Side-chain substitutions in a nanobody against a DUF2442 protein

The target was a DUF2442 domain-containing protein from the Terrabacteria group, or possibly one domain of it. Its binding site combined strands, helices and loops, offering both aromatic and acidic side chains.

Target sequence: MSSSIVHHPNSPPKATSARVSDEHLVVVLADGRELTVPLAWFDWLASAAPAQRVDLEIVEGGHGIWWPSLDDGLSVAGLMGVSEGD

Starting nanobody: QVQLQESGGGLVQAGGSLTLSCAVSGLKSSYNLLGWFRQAPGKEREFVAAIYWIGGNTYYTDSVKGRFTISRDNAKNTVFLQMNSLKPEDTAVYYCAAGRAFDPDSVSLEERYDYWGQGTQVTVSS

Backbone model:
């Protein structure tokens, strides 16, 4: 029997990486999807200097994206909710 | 900076309803998690419900599912807990809390919540 880890379709989404362009945040998910959201949705991120916006890290095992120089961050689950619902 | 102020507590008969409010100010986006906890006399504080500001995802402890609803009004920076079908075991001080929890499995952990309100008493009589 292979590993005891079983991947379910409704497992929480996890980010493996993220990147910031001039207008968008792109989050690469472990299931192969890319989530793209406008930076304008997040005033603190959109108004930051370009160097600060690209200085990010994936945290909490892929559940969060953190910007150390801005002392703020985003939940991957929260981003999925916004992109799916409205 | 961050301030949490609960209101709406009181005395209610079993089977009744009550709405708690929590006015919030000063939150950064990373404090994306607003929750309700409760503490009955002589017991440990326990998780009741939580909501993400961004996304609106909601989470509940099993004993309140179907009876309690957490919601938010972003324009008023307010989180609500609508409590229906109240039981005497729901009697407690209810606390609003704000935290940083990106992993949904950790939304019930008290250590993820850095800011706490003063609490509001809910008493359910039989």
């Amino acid at each position: 029997m292979s590993s005891s880890i079983v991947h379910h379709p409704n497992s929480p989404p996890k980010a493996t990486s993220a990147r910031v362009s001039d207008e968008h945040l792109v989050v690469v998910l472990a299931d192969g999807r890319e989530l793209t959201v406008p930076l304008a949705w997040f005033d603190w991120l959109a108004s930051a200097a370009p160097a600060q916006r690209v200085d990010l890290e994936i945290v909490e095992g892929g559940h969060g994206i953190w910007w150390p120089s801005l002392d703020d961050g985003l939940s991957v689950a929260g981003l999925m909710g916004v992109s799916e619902g409205d | 900076q961050v301030q949490l102020q609960e209101s709406g507590g009181g005395l209610v008969q079993a089977g009744g309803s009550l709405t708690l409010s929590c006015a919030v100010s000063g939150l950064k986006s990373s404090y994306n998690l607003l929750g309700w906890f409760r503490q009955a006399p002589g017991k440990e504080r326990e998780f009741v419900a939580a909501i993400y500001w961004i996304g609106g995802n909601t989470y509940y402890t099993d004993s309140v599912k179907g009876r309690f609803t957490i919601s938010r009004d972003n324009a008023k920076n307010t989180v609500f807990l609508q409590m229906n079908s109240l039981k005497p075991e729901d009697t407690a001080v209810y606390y609003c809390a704000a935290g940083r929890a990106f992993d949904p499995d950790s939304v019930s952990l008290e250590e993820r919540y850095d800011y706490w309100g003063q609490g509001t008493q809910v008493t359910v009589s039989s």

Residues were numbered sequentially along each chain, not by an antibody scheme. All structures and effects on binding described here came from computation, not experiment. Each round began from the best design so far and was compared with it.

The first round tested Phe102Tyr in the binder's CDR3. The phenylalanine lay against the target's Val59, Glu60, His63, Gly64, Trp66 and Gly73 to Ser75. The substitution was predicted to impair binding and was dropped. The variant had no reliable pose, so its contacts were uncertain, but this snug site may have lacked room for a hydroxyl.

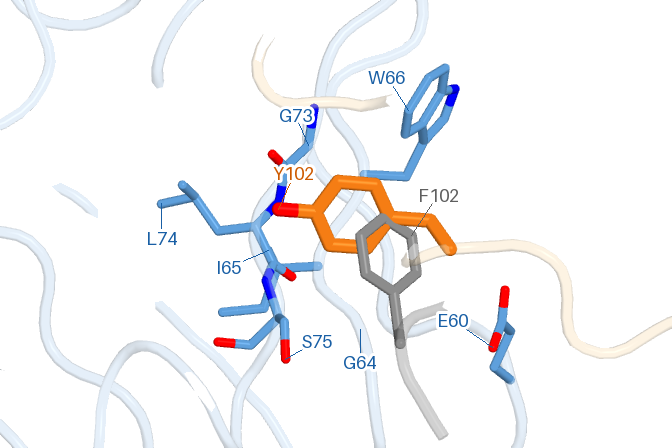
Phe102Tyr, overlaid on the earlier pose near target Glu60, Trp66 and Leu74, with the old side chain gray, the new one orange and target residues blue. The close-ups each come from a single predicted structure, whose polar contacts are dashed; the description keeps to bonds found in a majority of the models.

Ile54Val shortened a CDR2 side chain that rested on the target's Phe42. Predicted affinity rose, and valine was kept. It only grazed the target's Gly78 and Val82, but the binder shifted position, which may have mattered more than any local contact.

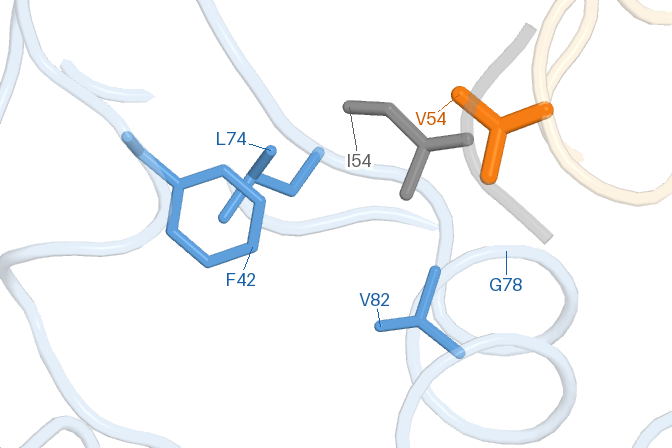
Ile54Val near target Phe42, Gly78 and Val82.

Next came Ser106Leu, at a CDR3 serine that just brushed the target's Glu60. The modelled interface improved, and leucine was carried forward. It packed against Glu60, probably using its greater reach to cover the glutamate's nonpolar stem.

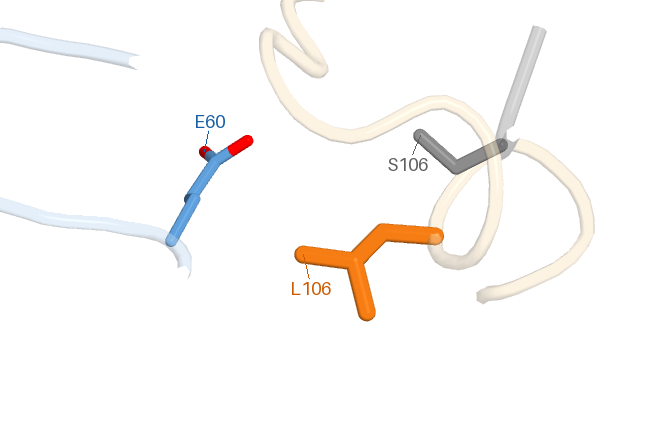
Ser106Leu beside target Glu60.

Asn32Gly removed a CDR1 side chain with no persistent target contact. This brought a predicted loss and was discarded. Binder Ser29 gained a hydrogen bond to target Trp44, but the salt bridge from binder Arg100 to target Asp71 disappeared, as did the packing of Leu106. Glycine may have made the loop too flexible.

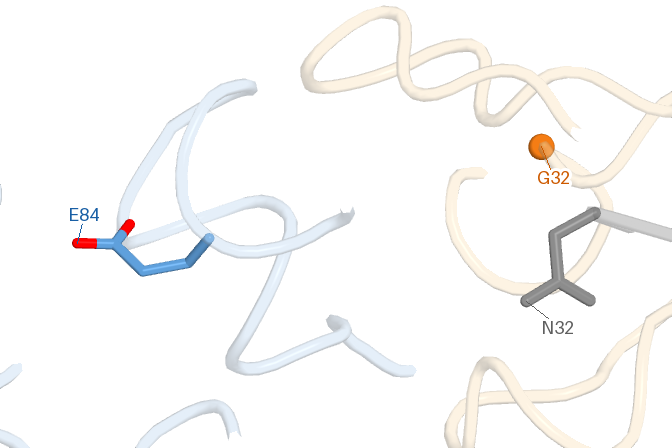
Asn32Gly with target Glu84.

Tyr31Val altered the neighboring binder residue, which also lacked a steady contact. Predicted affinity fell sharply, so tyrosine stayed. Valine made no lasting contact either, and the pose shifted, forming some new contacts but losing those same Arg100 and Leu106 interactions. The ring probably supported the shape of CDR1.

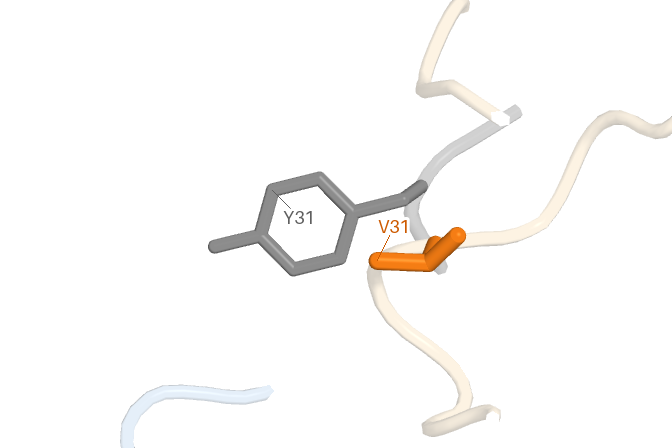
Tyr31Val, with no target residue close enough to draw.

Asp103Tyr replaced a CDR3 residue that packed on the target's His63 and hydrogen-bonded through its backbone to Glu60. It was predicted to be harmful and was rejected. Tyrosine preserved both interactions, and binder Ser29 gained a bond to target Trp44, so the contacts did not explain the loss.

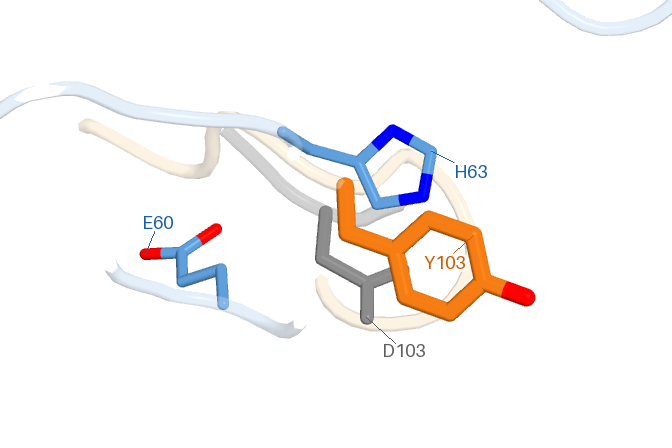
Asp103Tyr beside target Glu60 and His63.

Leu33Ala trimmed a CDR1 residue with no stable hold on the target. The result was a predicted gain, and alanine was retained. It formed no steady contact itself, but the pose moved: binder Ser29 now packed on target Trp44 and hydrogen-bonded to both Trp44 and Asp72. Binder Arg100 lost its salt bridge, and Phe102 lost contacts with target Glu60 and Trp66. The smaller residue may have let CDR1 settle more closely onto the target.

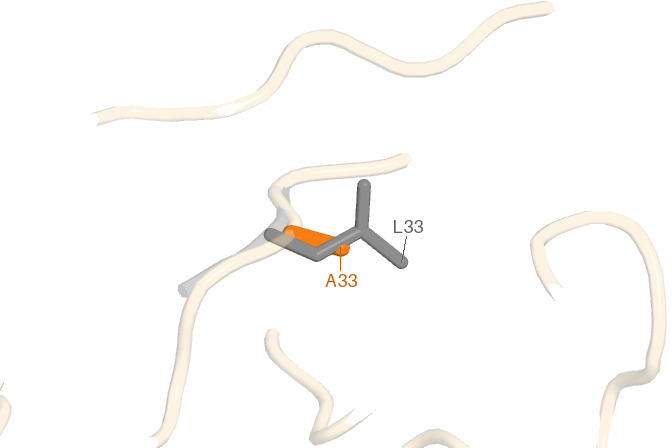
Leu33Ala, with the old binder overlaid on the new pose and no target residue close enough to draw.

Val54Ile restored the binder's original residue at a position where valine now packed on target Phe42. Predicted affinity was essentially unchanged, and valine remained. Isoleucine also met Phe42, while binder Phe102 regained target Trp66. Valine's earlier advantage therefore seemed to depend on the surrounding design.

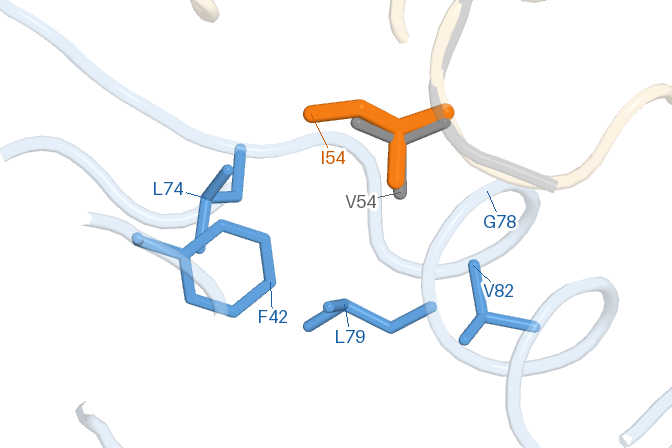
Val54Ile near target Phe42, Leu74 and Leu79.

Ser29Asn enlarged the CDR1 serine that engaged the target's Trp44 and Asp72. The modelled interface deteriorated greatly, and serine was kept. Asparagine touched both residues and bonded to Asp72, but lost the hydrogen bond to Trp44. The binder's adjacent Lys28 and Ser30 also lost hydrogen bonds, suggesting that the larger group disturbed a closely fitted network.

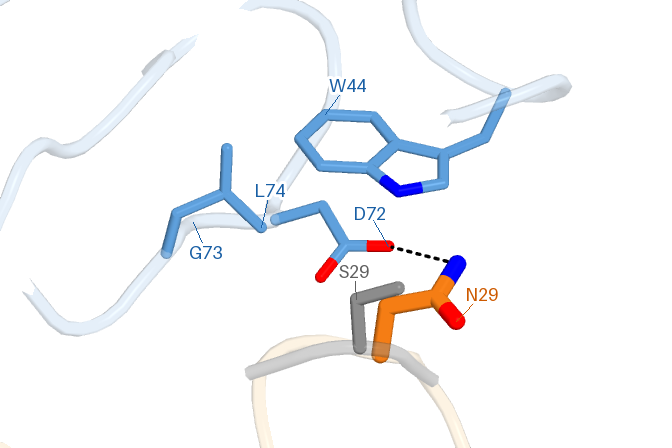
Ser29Asn beside target Trp44 and Asp72.

Val107Thr added a hydroxyl at a CDR3 position without a consistent contact. It was predicted to be harmless but no improvement, and was not adopted. Threonine only skimmed the target's His8, as might be expected at the edge of an interface.

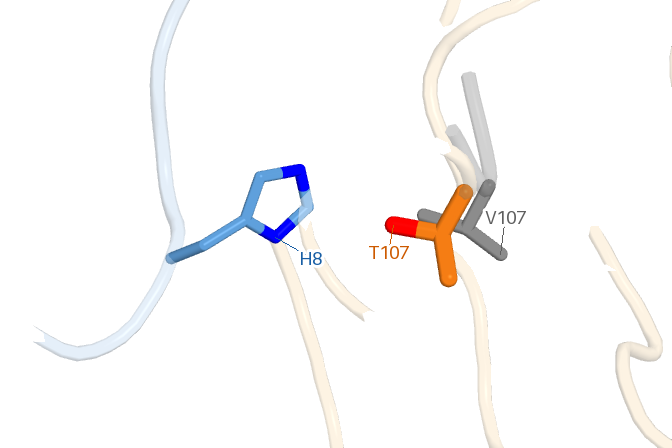
Val107Thr near target His8.

Arg112Asn replaced the CDR3 arginine that formed a salt bridge with target Glu60. Predicted binding stayed about level, and arginine remained. Asparagine had no steady contact, so the bridge apparently contributed little, perhaps because water competed for both charges.

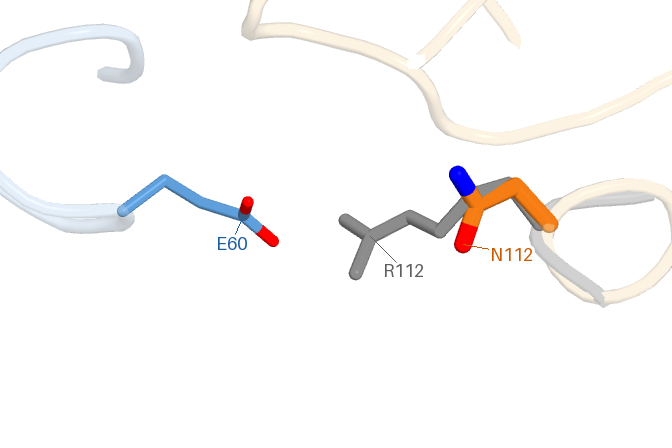
Arg112Asn with target Glu60.

Gly55Phe placed a ring in CDR2, where glycine lightly touched the target's Gly78, Gly81 and Val82. There was no clear predicted gain or loss, and glycine stayed. Phenylalanine packed on the target's Trp41, Leu79, Met80 and Gly81. The cost of replacing a flexible glycine may have offset this extra packing.

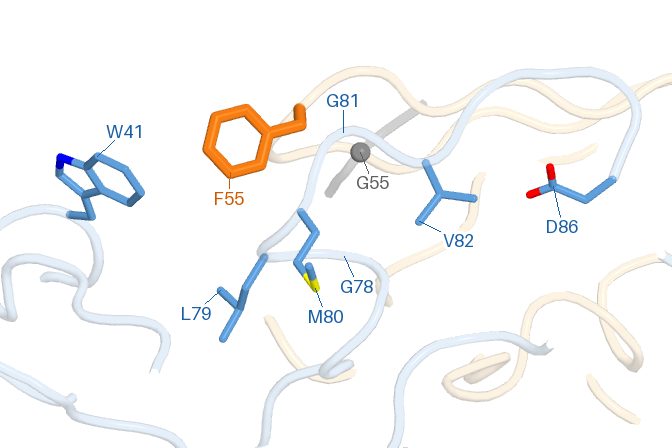
Gly55Phe near target Trp41, Leu79, Met80 and Gly81.

Ser29Lys returned to the binder serine that hydrogen-bonded to target Trp44 and Asp72. It was predicted to impair binding severely and was set aside. Lysine still lay on Trp44 but made neither bond, and binder Ser30 lost its backbone bond to target Gly73. Although CDR3 gained contacts, both replacements at this position pointed to a need for a small hydrogen-bonding side chain.

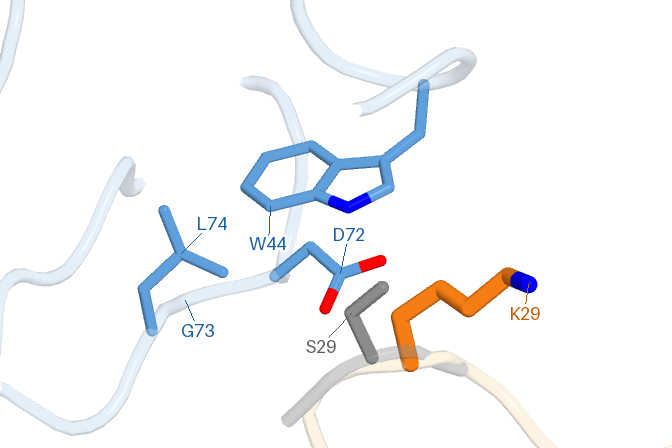
Ser29Lys beside target Trp44 and Asp72.

Arg100Leu exchanged a CDR3 arginine that lay against target Trp66. The modelled interface was about as good as before, so arginine was left in place. Leucine made only glancing contact with the target's Glu60 and Trp66, while binder Phe102 picked up Trp66, possibly compensating.

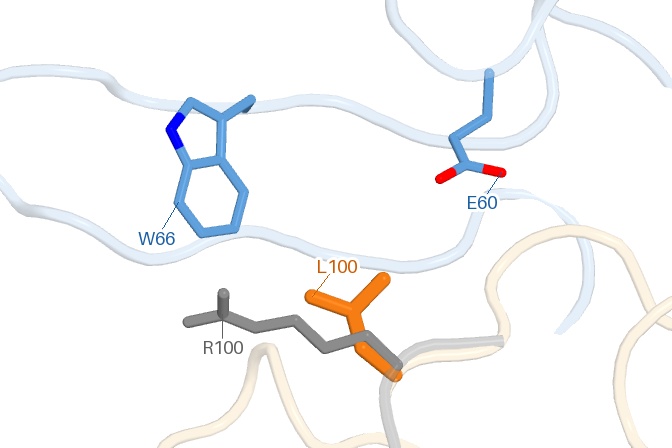
Arg100Leu near target Glu60 and Trp66.

Val54Leu varied the CDR2 residue resting on target Phe42. Predicted affinity hardly moved, and valine was retained. Leucine additionally reached the target's Gly78, Leu79 and Val82, but binder Tyr52 lost its packing on Gly78 and Phe102 its backbone bond to target Ser75. These changes may have cancelled out.

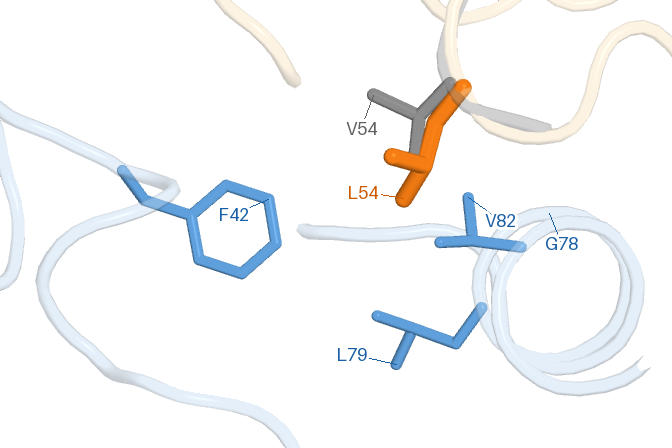
Val54Leu near target Phe42, Gly78, Leu79 and Val82.

Asn57Leu replaced a CDR2 asparagine that hydrogen-bonded to the backbone of target Ala77. It was predicted to be neutral and was not taken forward. Leucine packed on Ala77 instead, and binder Val54 reached target Val82, so nonpolar contact apparently made up for the bond.

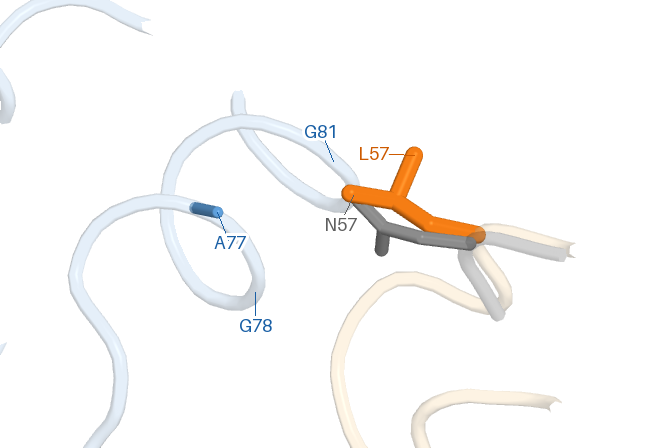
Asn57Leu near target Ala77, Gly78 and Gly81.

The best design overall carried Leu33Ala/Ile54Val/Ser106Leu. It showed a large predicted gain over the starting nanobody, and its interface was modelled with confidence.

Final nanobody: QVQLQESGGGLVQAGGSLTLSCAVSGLKSSYNALGWFRQAPGKEREFVAAIYWVGGNTYYTDSVKGRFTISRDNAKNTVFLQMNSLKPEDTAVYYCAAGRAFDPDLVSLEERYDYWGQGTQVTVSS

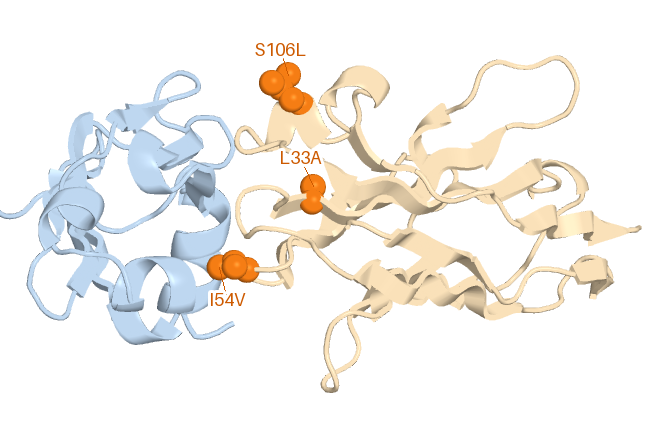
The final complex, with the target pale blue, the binder pale orange and the side chains that differ from the start as orange spheres.

Against this target, the predictions favored a binder anchored through CDR1 and CDR3. In CDR1, Lys28, Ser29 and Ser30 met the target's Trp44 and Asp71 to Gly73 with a salt bridge and closely spaced hydrogen bonds. Position 29 was best served by serine, with asparagine and lysine both strongly disfavored. In CDR3, the predictions favored phenylalanine over tyrosine at 102, against the target's Val59, His63, Gly64 and Leu74, and aspartate over tyrosine at 103. Leucine was preferred to serine at 106, although its packing on target Glu60 did not persist in the final model.

Residues with little direct contact also mattered: the predictions favored a small alanine at binder position 33, but argued against shrinking Tyr31 or Asn32. Position 54 accepted valine, isoleucine or leucine against target Phe42 once Ala33 was present. Binder positions 55, 57, 100, 107 and 112 tolerated the replacements tried, and extra hydrophobic packing in CDR2 brought no predicted benefit by itself.